# Side-chain replacements in a minibinder against a Dehalococcoidia protein

The target is a pyridoxamine 5'-phosphate oxidase N-terminal domain-containing protein from a Dehalococcoidia bacterium, possibly shown here as just one domain. The binder has 80 residues.

Target sequence: MNYHEALPFLTRNHKGVISTNRPDGSTHSSIVVCGIYSDKPAFVSVYPKSQKILNLRRNPKCTLVSVTGDWRNYVVVEGLVSLTDYGNTDKEIMRTQLRETYMSCSDTPHPNWDEYDKAMVRQEATIVIIEPTRMYGLLR

Starting design: MLKLLFEVKVNDKELLRIYFDLDNKKYKVVITDINGEKVIEEKEFVDAITMVSFAMDYLESKGAYKQLQELLKFAEQNFN

Here is the predicted structure of the unmutated complex.
Amino acid sequence: MNYHEALPFLTRNHKGVISTNRPDGSTHSSIVVCGIYSDKPAFVSVYPKSQKILNLRRNPKCTLVSVTGDWRNYVVVEGLVSLTDYGNTDKEIMRTQLRETYMSCSDTPHPNWDEYDKAMVRQEATIVIIEPTRMYGLLR
Amino acid sequence: MLKLLFEVKVNDKELLRIYFDLDNKKYKVVITDINGEKVIEEKEFVDAITMVSFAMDYLESKGAYKQLQELLKFAEQNFN
């Protein structure tokens, strides 16, 4: 399976599990609402103290599993994460990227973008973008 | 006025509640001590997706996986 085959599914399916690496080398897995940014799997975190974000700051390697509830379709993306936040990225770039990622994760525009922008600053939002290195799965 | 939408006992020390603020049209997630008397953390959200994402990550950070299951059931029933 190549990424071109997987991208339409990853664009439509927002229920994912991300696996990240603990400092001791064990795996931590958690659920995420995932979407696409720049044709790459992406999601927004609004809890910077979460285990997944702490793990990814230390080790950017992850595995994302996107699967339908009926088990008919699934895609696994192994990759390297880039983390974008207000500490490392210009505020206007954050605003644009957060809005685009939100729309991809939710399939809808936000009803009030000004309120969304303010909330993301207050919550210290982090954008997680996964650069794929390996993919496999089953699409029927 | 705050309308209570969801409540779980996170552990023997903390209670998590989700409200909808009818006046401001926002969600609030409030973490208190077990008796609901002392606010430990309070966050406002302008949409259900970011609100649920925070609550999922908070419960997971506390090892509260049964409560996470309850949250996800609530979210599916109300924001599907």

The starting design lays its first helix across target I31, Y47 and S50. On that helix, D57 forms a salt bridge with target K52, and E60 hydrogen bonds to target H28. The binder's fourth strand runs beside target Q123, and the loop after it rests against target Y102, H110 and E115. From the third strand, binder K26 pairs with target E115.

All structures and outcomes here are computed, and none has been tested experimentally. Each design is compared with the reference, meaning the best design up to that point.

## Design 1: E60N

What happens when this first-helix glutamate becomes a shorter, neutral asparagine?

Result: Predicted binding is greatly reduced. Binder E60 lies against target H28 and hydrogen bonds to it, whereas the asparagine design cannot be placed reliably on the target. Losing the charge, the reach or both may be responsible.

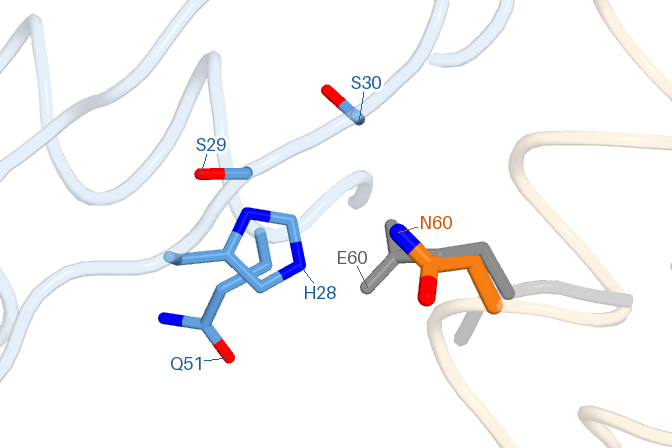
E60N near target H28, S30 and Q51, with the old side chain in gray, the new one in orange and target residues in blue. Each close-up shows one of several predicted models, with close polar atoms joined by dashes; a bond that most other predictions lack is treated as absent in the text.

## Design 2: D57K

How does the first helix take a charge reversal?

Result: D57K is predicted to destabilize the complex severely. The aspartate touches target Y47 and S50 and pairs with target K52. No dependable pose emerges with lysine, which would plausibly repel K52.

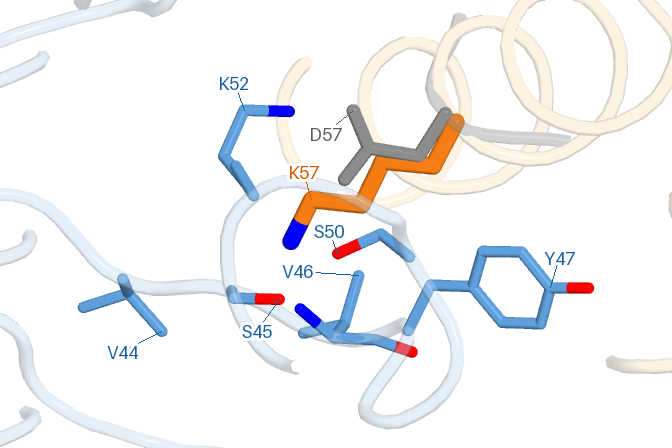
D57K, laid onto the earlier design's pose, near target Y47, S50 and K52.

## Design 3: S61N

What does an amide do in place of a small serine on the same helix?

Result: Predicted affinity is much higher. Serine only grazes target Y47, but asparagine sits against it and hydrogen bonds to the backbone of target Q51. Binder E60 also gains a salt bridge with target K52. The larger polar group seems to span a gap that serine leaves open. This design becomes the reference.

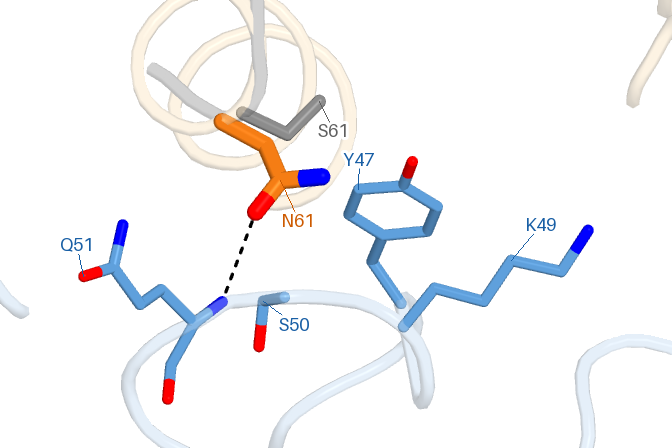
S61N beside target Y47, K49 and Q51.

## Design 4: D57E

What if position 57 keeps its charge but grows by one carbon?

Result: The design underperforms badly in silico. Glutamate hydrogen bonds to target S45 and the backbone of target V46 and Y47. It gives up aspartate's salt bridge with target K52, and binder V46 loses touch with target A119. In this setting, the new bonds apparently fail to offset the losses.

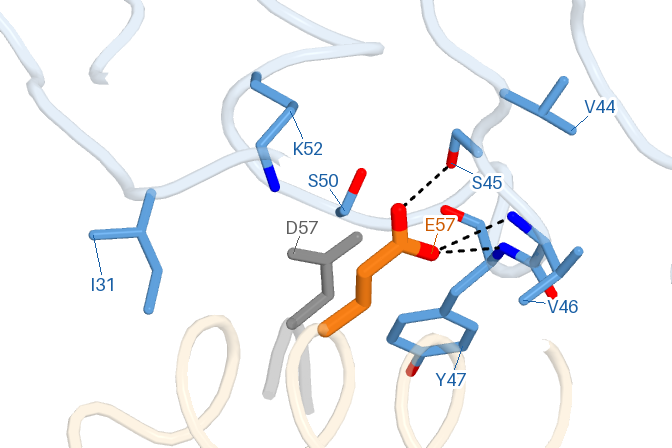
D57E among target S45, V46, Y47 and K52.

## Design 5: F54L/E60M

How do two aliphatic replacements on the first helix fare together?

Result: The predicted effect is strongly negative. In the reference, F54 rests on target V46 and Y47, while E60 touches target S30 and pairs with target K52. The variant's placement is uncertain. It lacks both a ring and a charge, and their effects cannot be separated.

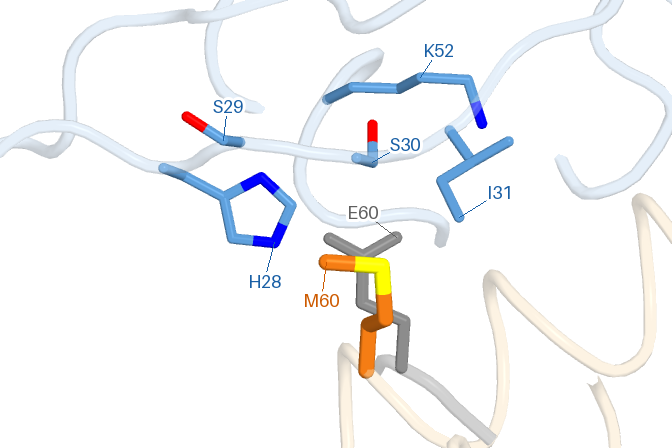
E60M near target H28, S30 and K52.

## Design 6: D57Q

What about a neutral amide at position 57?

Result: Predicted affinity is far lower, and no trustworthy pose is found. Glutamine cannot reproduce aspartate's salt bridge with target K52. Charge may not be the whole explanation, since glutamate also fares poorly in this reference.

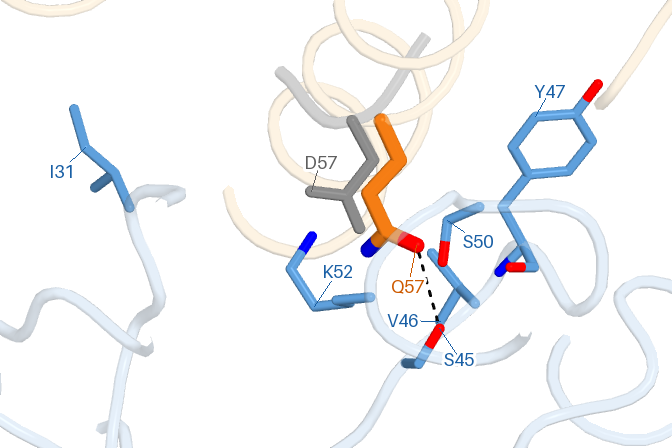
D57Q near target Y47, S50 and K52.

## Design 7: E76I

Does a hydrophobic replacement on the second helix make a difference?

Result: Predicted binding is sharply reduced. Neither residue makes lasting contact with the target. Elsewhere, binder N61 gains a hydrogen bond to the backbone of target K49, while F54 leaves target V46 and E60 loses its salt bridge with target K52. The effect appears indirect, and the contacts do not reveal its cause.

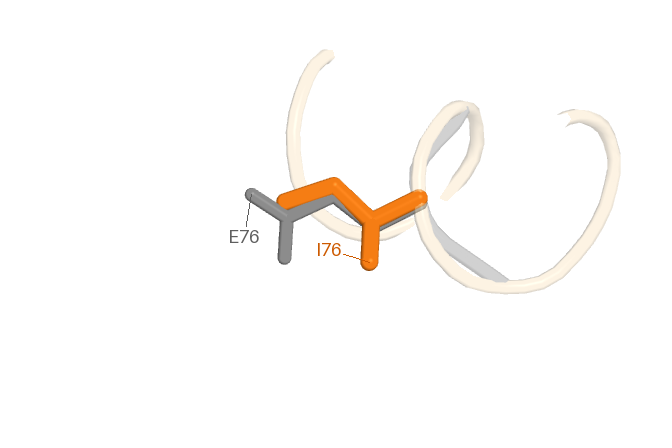
E76I, with the old binder laid onto the new pose and no target residue close enough to draw.

## Design 8: F54Y

What follows from adding a hydroxyl to this first-helix ring?

Result: F54Y underperforms in silico. Tyrosine lies against target V46 and Y47 just as phenylalanine does, so the contacts leave the decline unexplained. One possibility is the cost of shielding a hydroxyl from water without giving it a partner.

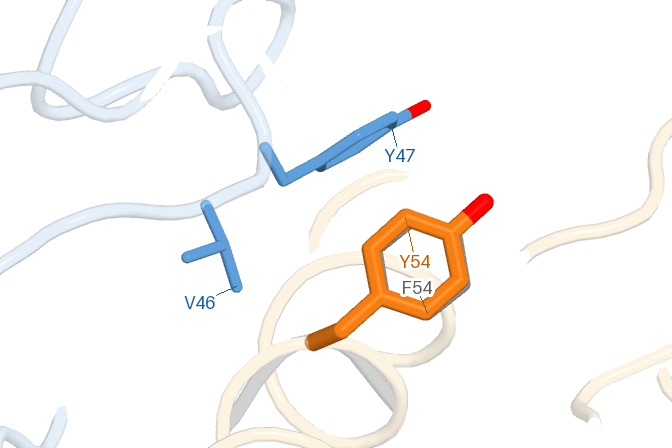
F54Y against target V46 and Y47.

## Design 9: D47N

How does the binder's loop respond when its aspartate becomes an amide?

Result: The replacement is predicted to destabilize the complex greatly. Binder D47 nestles against target Y102 and H110, but the variant has no reliable placement. Asparagine is nearly the same size, which suggests that the carboxylate itself matters beside these hydrogen-bond donors.

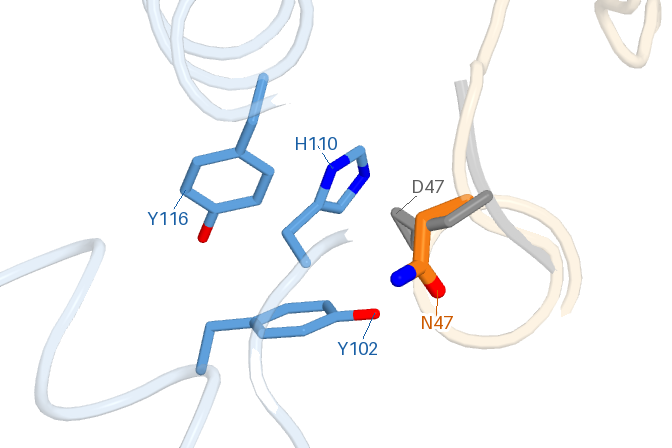
D47N, laid onto the earlier design's pose, near target Y102, H110 and Y116.

## Design 10: F45Y

What does tyrosine do in place of the fourth strand's phenylalanine?

Result: Predicted affinity is lower. Tyrosine keeps the contact with target Q123 and adds a hydrogen bond to it. Binder K43 also settles against Q123, binder D47 bonds to target Y102, and binder K26 moves away from the like charge of target R122.

However, binder E44 loses its backbone hydrogen bond to Q123, and binder V46 leaves target A119. The strand seems to shift, though these mixed changes do not clearly explain the outcome.

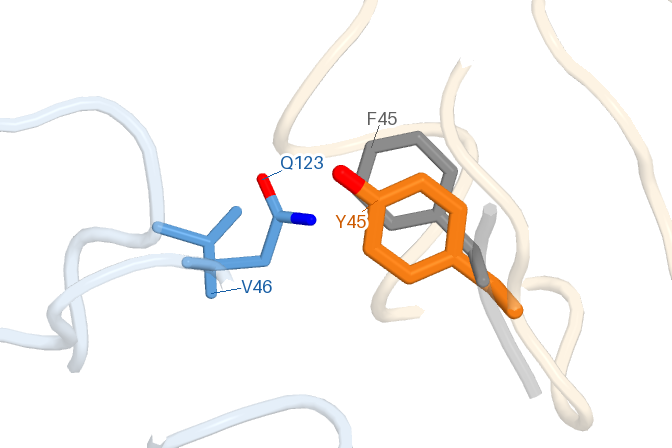
F45Y beside target V46 and Q123.

## Design 11: F45Y/D47E

What if that tyrosine is combined with a longer acid in the loop?

Result: The predicted effect is large and negative. The reference has F45 on target Q123 and D47 on target Y102 and H110, while the variant's pose is unresolved. Since F45Y alone costs less, glutamate probably adds to the damage, perhaps by overreaching a site that fits aspartate.

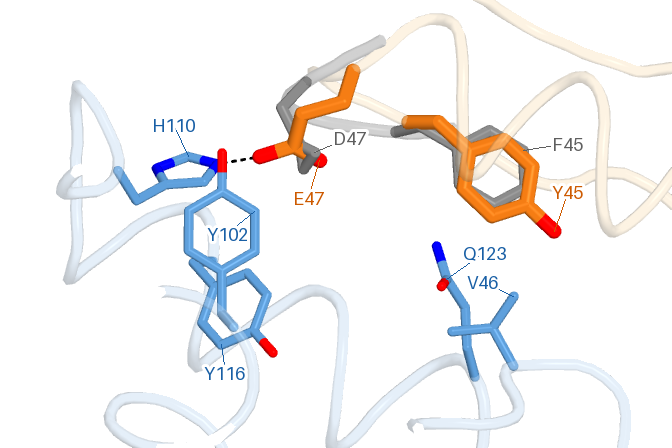
F45Y/D47E near target Y102, H110 and Q123.

## Design 12: V46N

How does a polar replacement for the loop's valine perform?

Result: Predicted binding is heavily reduced. Binder V46 tucks against target H110, E115 and A119, and with asparagine the binder cannot be positioned with any certainty. A compact, nonpolar side chain likely suits this spot better than an amide that must shed water.

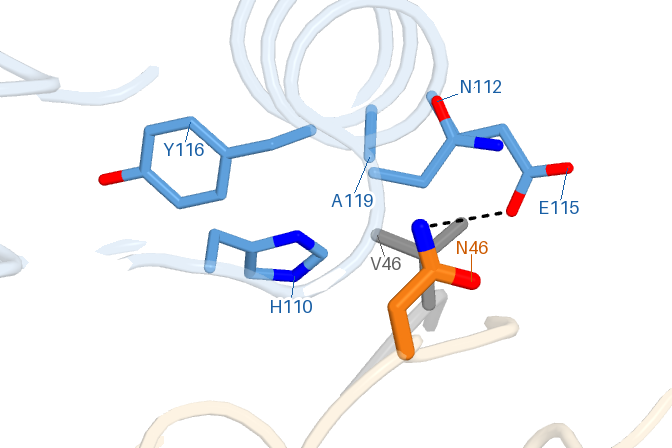
V46N near target H110, E115 and A119.

## Design 13: K3I/N61S

What happens with isoleucine on the first strand and serine back at position 61?

Result: This pair falls far behind the reference in silico. Position 3 has no persistent target contact with either residue. Serine loses asparagine's hydrogen bond to the backbone of target Q51 and only brushes target Y47. Given design 3, the reversion is the likely cause, although K3I could contribute.

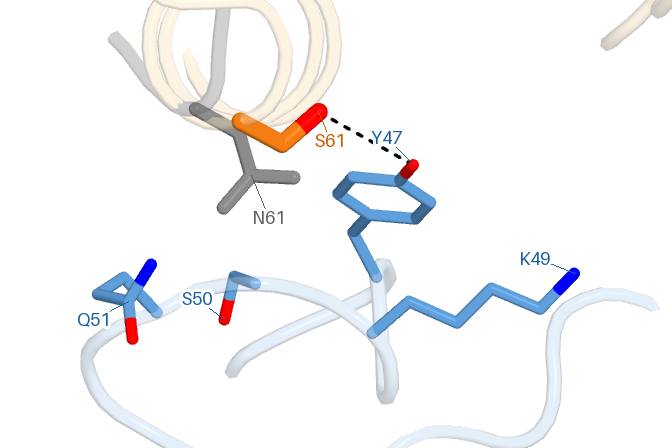
N61S beside target Y47, K49 and Q51.

## Design 14: K43T

What does a short, branched alcohol do in place of a fourth-strand lysine?

Result: Predicted binding is greatly improved. Lysine hardly reaches target V46 and Q123, whereas threonine sits against Q123 and hydrogen bonds to both it and target R122. Binder E44 switches its backbone hydrogen bond from Q123 to R122, and binder K26 moves clear of R122. Binder F45 takes over from binder V46 against target A119, and binder D47 bonds to target Y102.

Threonine favors strands and removes a positive charge near an arginine, both plausible advantages. The new reference carries S61N/K43T.

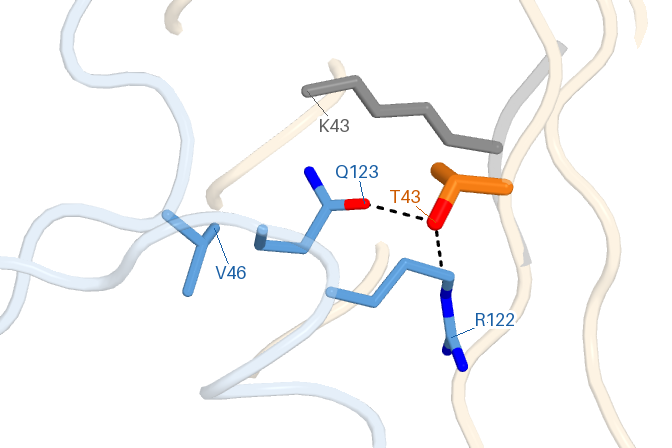
K43T beside target V46, R122 and Q123.

## Design 15: F54I

Can a branched aliphatic side chain stand in for the ring at position 54?

Result: Predicted affinity is much lower. Phenylalanine covers target V46 and Y47, while the isoleucine design yields no convincing pose. Isoleucine is hydrophobic too, so the ring's size and flat shape probably matter.

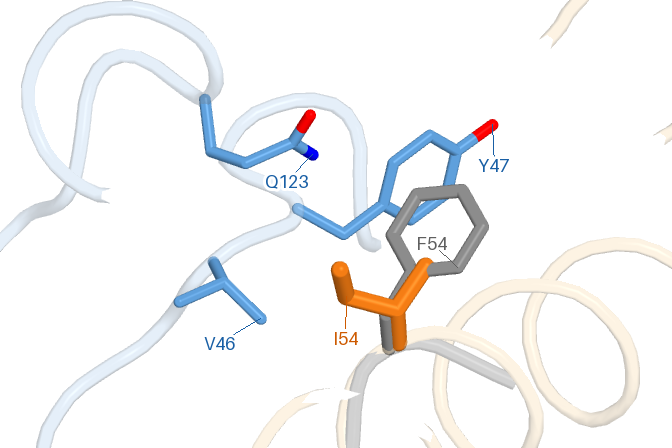
F54I, laid onto the earlier design's pose, near target V46 and Y47.

## Design 16: S53T/D57E

What happens when two first-helix residues, a turn apart, each gain a carbon?

Result: The pair is predicted to stabilize the complex. Threonine rests on target V46, which serine only skims. Glutamate trades the salt bridge with target K52 for hydrogen bonds to target S45, S50 and the backbone of target V46 and Y47. Binder N61 now touches target K49 and bonds to its backbone, and binder Y65 bonds to target H28. Binder M56 and E60 leave target I31 and S30, respectively.

D57E alone does poorly in design 4, so its value may depend on S53T, K43T or both. Neither new replacement can take sole credit, and both enter the reference.

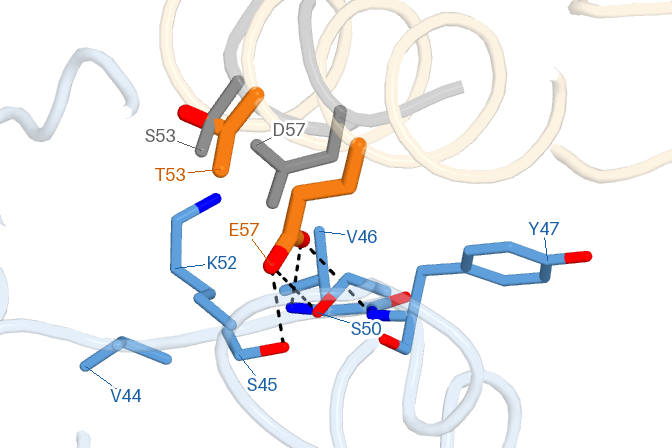
S53T/D57E among target S45, V46, Y47, S50 and K52.

## Design 17: E60D

What if position 60 is shortened but stays acidic?

Result: Predicted binding is essentially unchanged. Aspartate keeps the backbone hydrogen bond to target Q51 and exchanges the salt bridge with target K52 for a hydrogen bond to target H28. Binder Y65 loses its own bond to H28, and binder N61 no longer leans on target K49. The changes appear to balance, and the reference keeps E60.

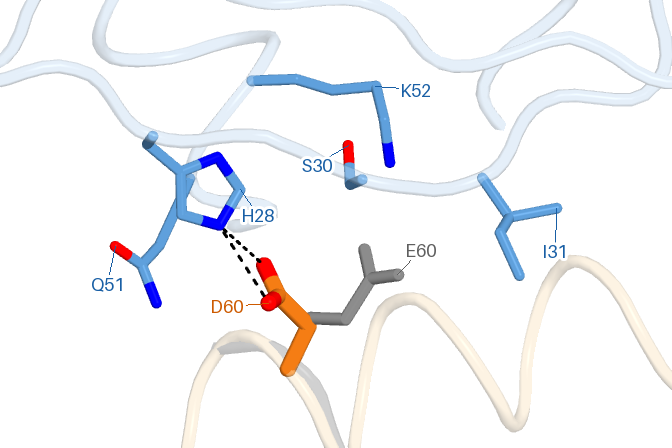
E60D near target H28, Q51 and K52.

## The final design

The best design overall is design 16, carrying K43T/S53T/D57E/S61N. It far outperforms the starting design in silico, and its interface is predicted with confidence.

Final sequence: MLKLLFEVKVNDKELLRIYFDLDNKKYKVVITDINGEKVIEETEFVDAITMVTFAMEYLENKGAYKQLQELLKFAEQNFN

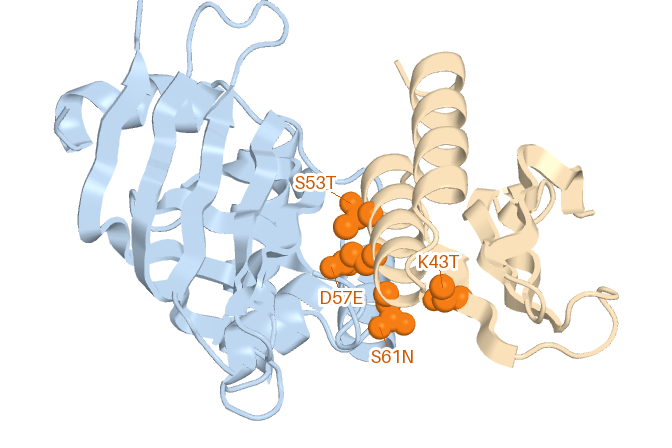
The final complex, with the target in pale blue, the binder in pale orange and side chains that differ from the start as orange spheres.

## What this target wants from a binder

Along target S45 to K52, the predictions favor a binder helix with phenylalanine at 54 against target Y47 and asparagine at 61 reaching the target's backbone. Position 57 does best with an acid: aspartate in the earlier designs, or glutamate in the company of T43 and T53. At 60, either acid serves in the final setting.

Beside target R122 and Q123, the predictions favor binder threonine at 43 and phenylalanine at 45. The adjoining loop does best with valine at 46 and aspartate at 47, facing target H110, E115 and Y102.

The predictions argue against removing the negative charge at binder positions 47, 57 or 60, putting an amide at 46, swapping the ring at 54 for an aliphatic group, or using tyrosine at 45 or 54. They also favor keeping binder E76 over isoleucine, even though it has no steady contact with the target.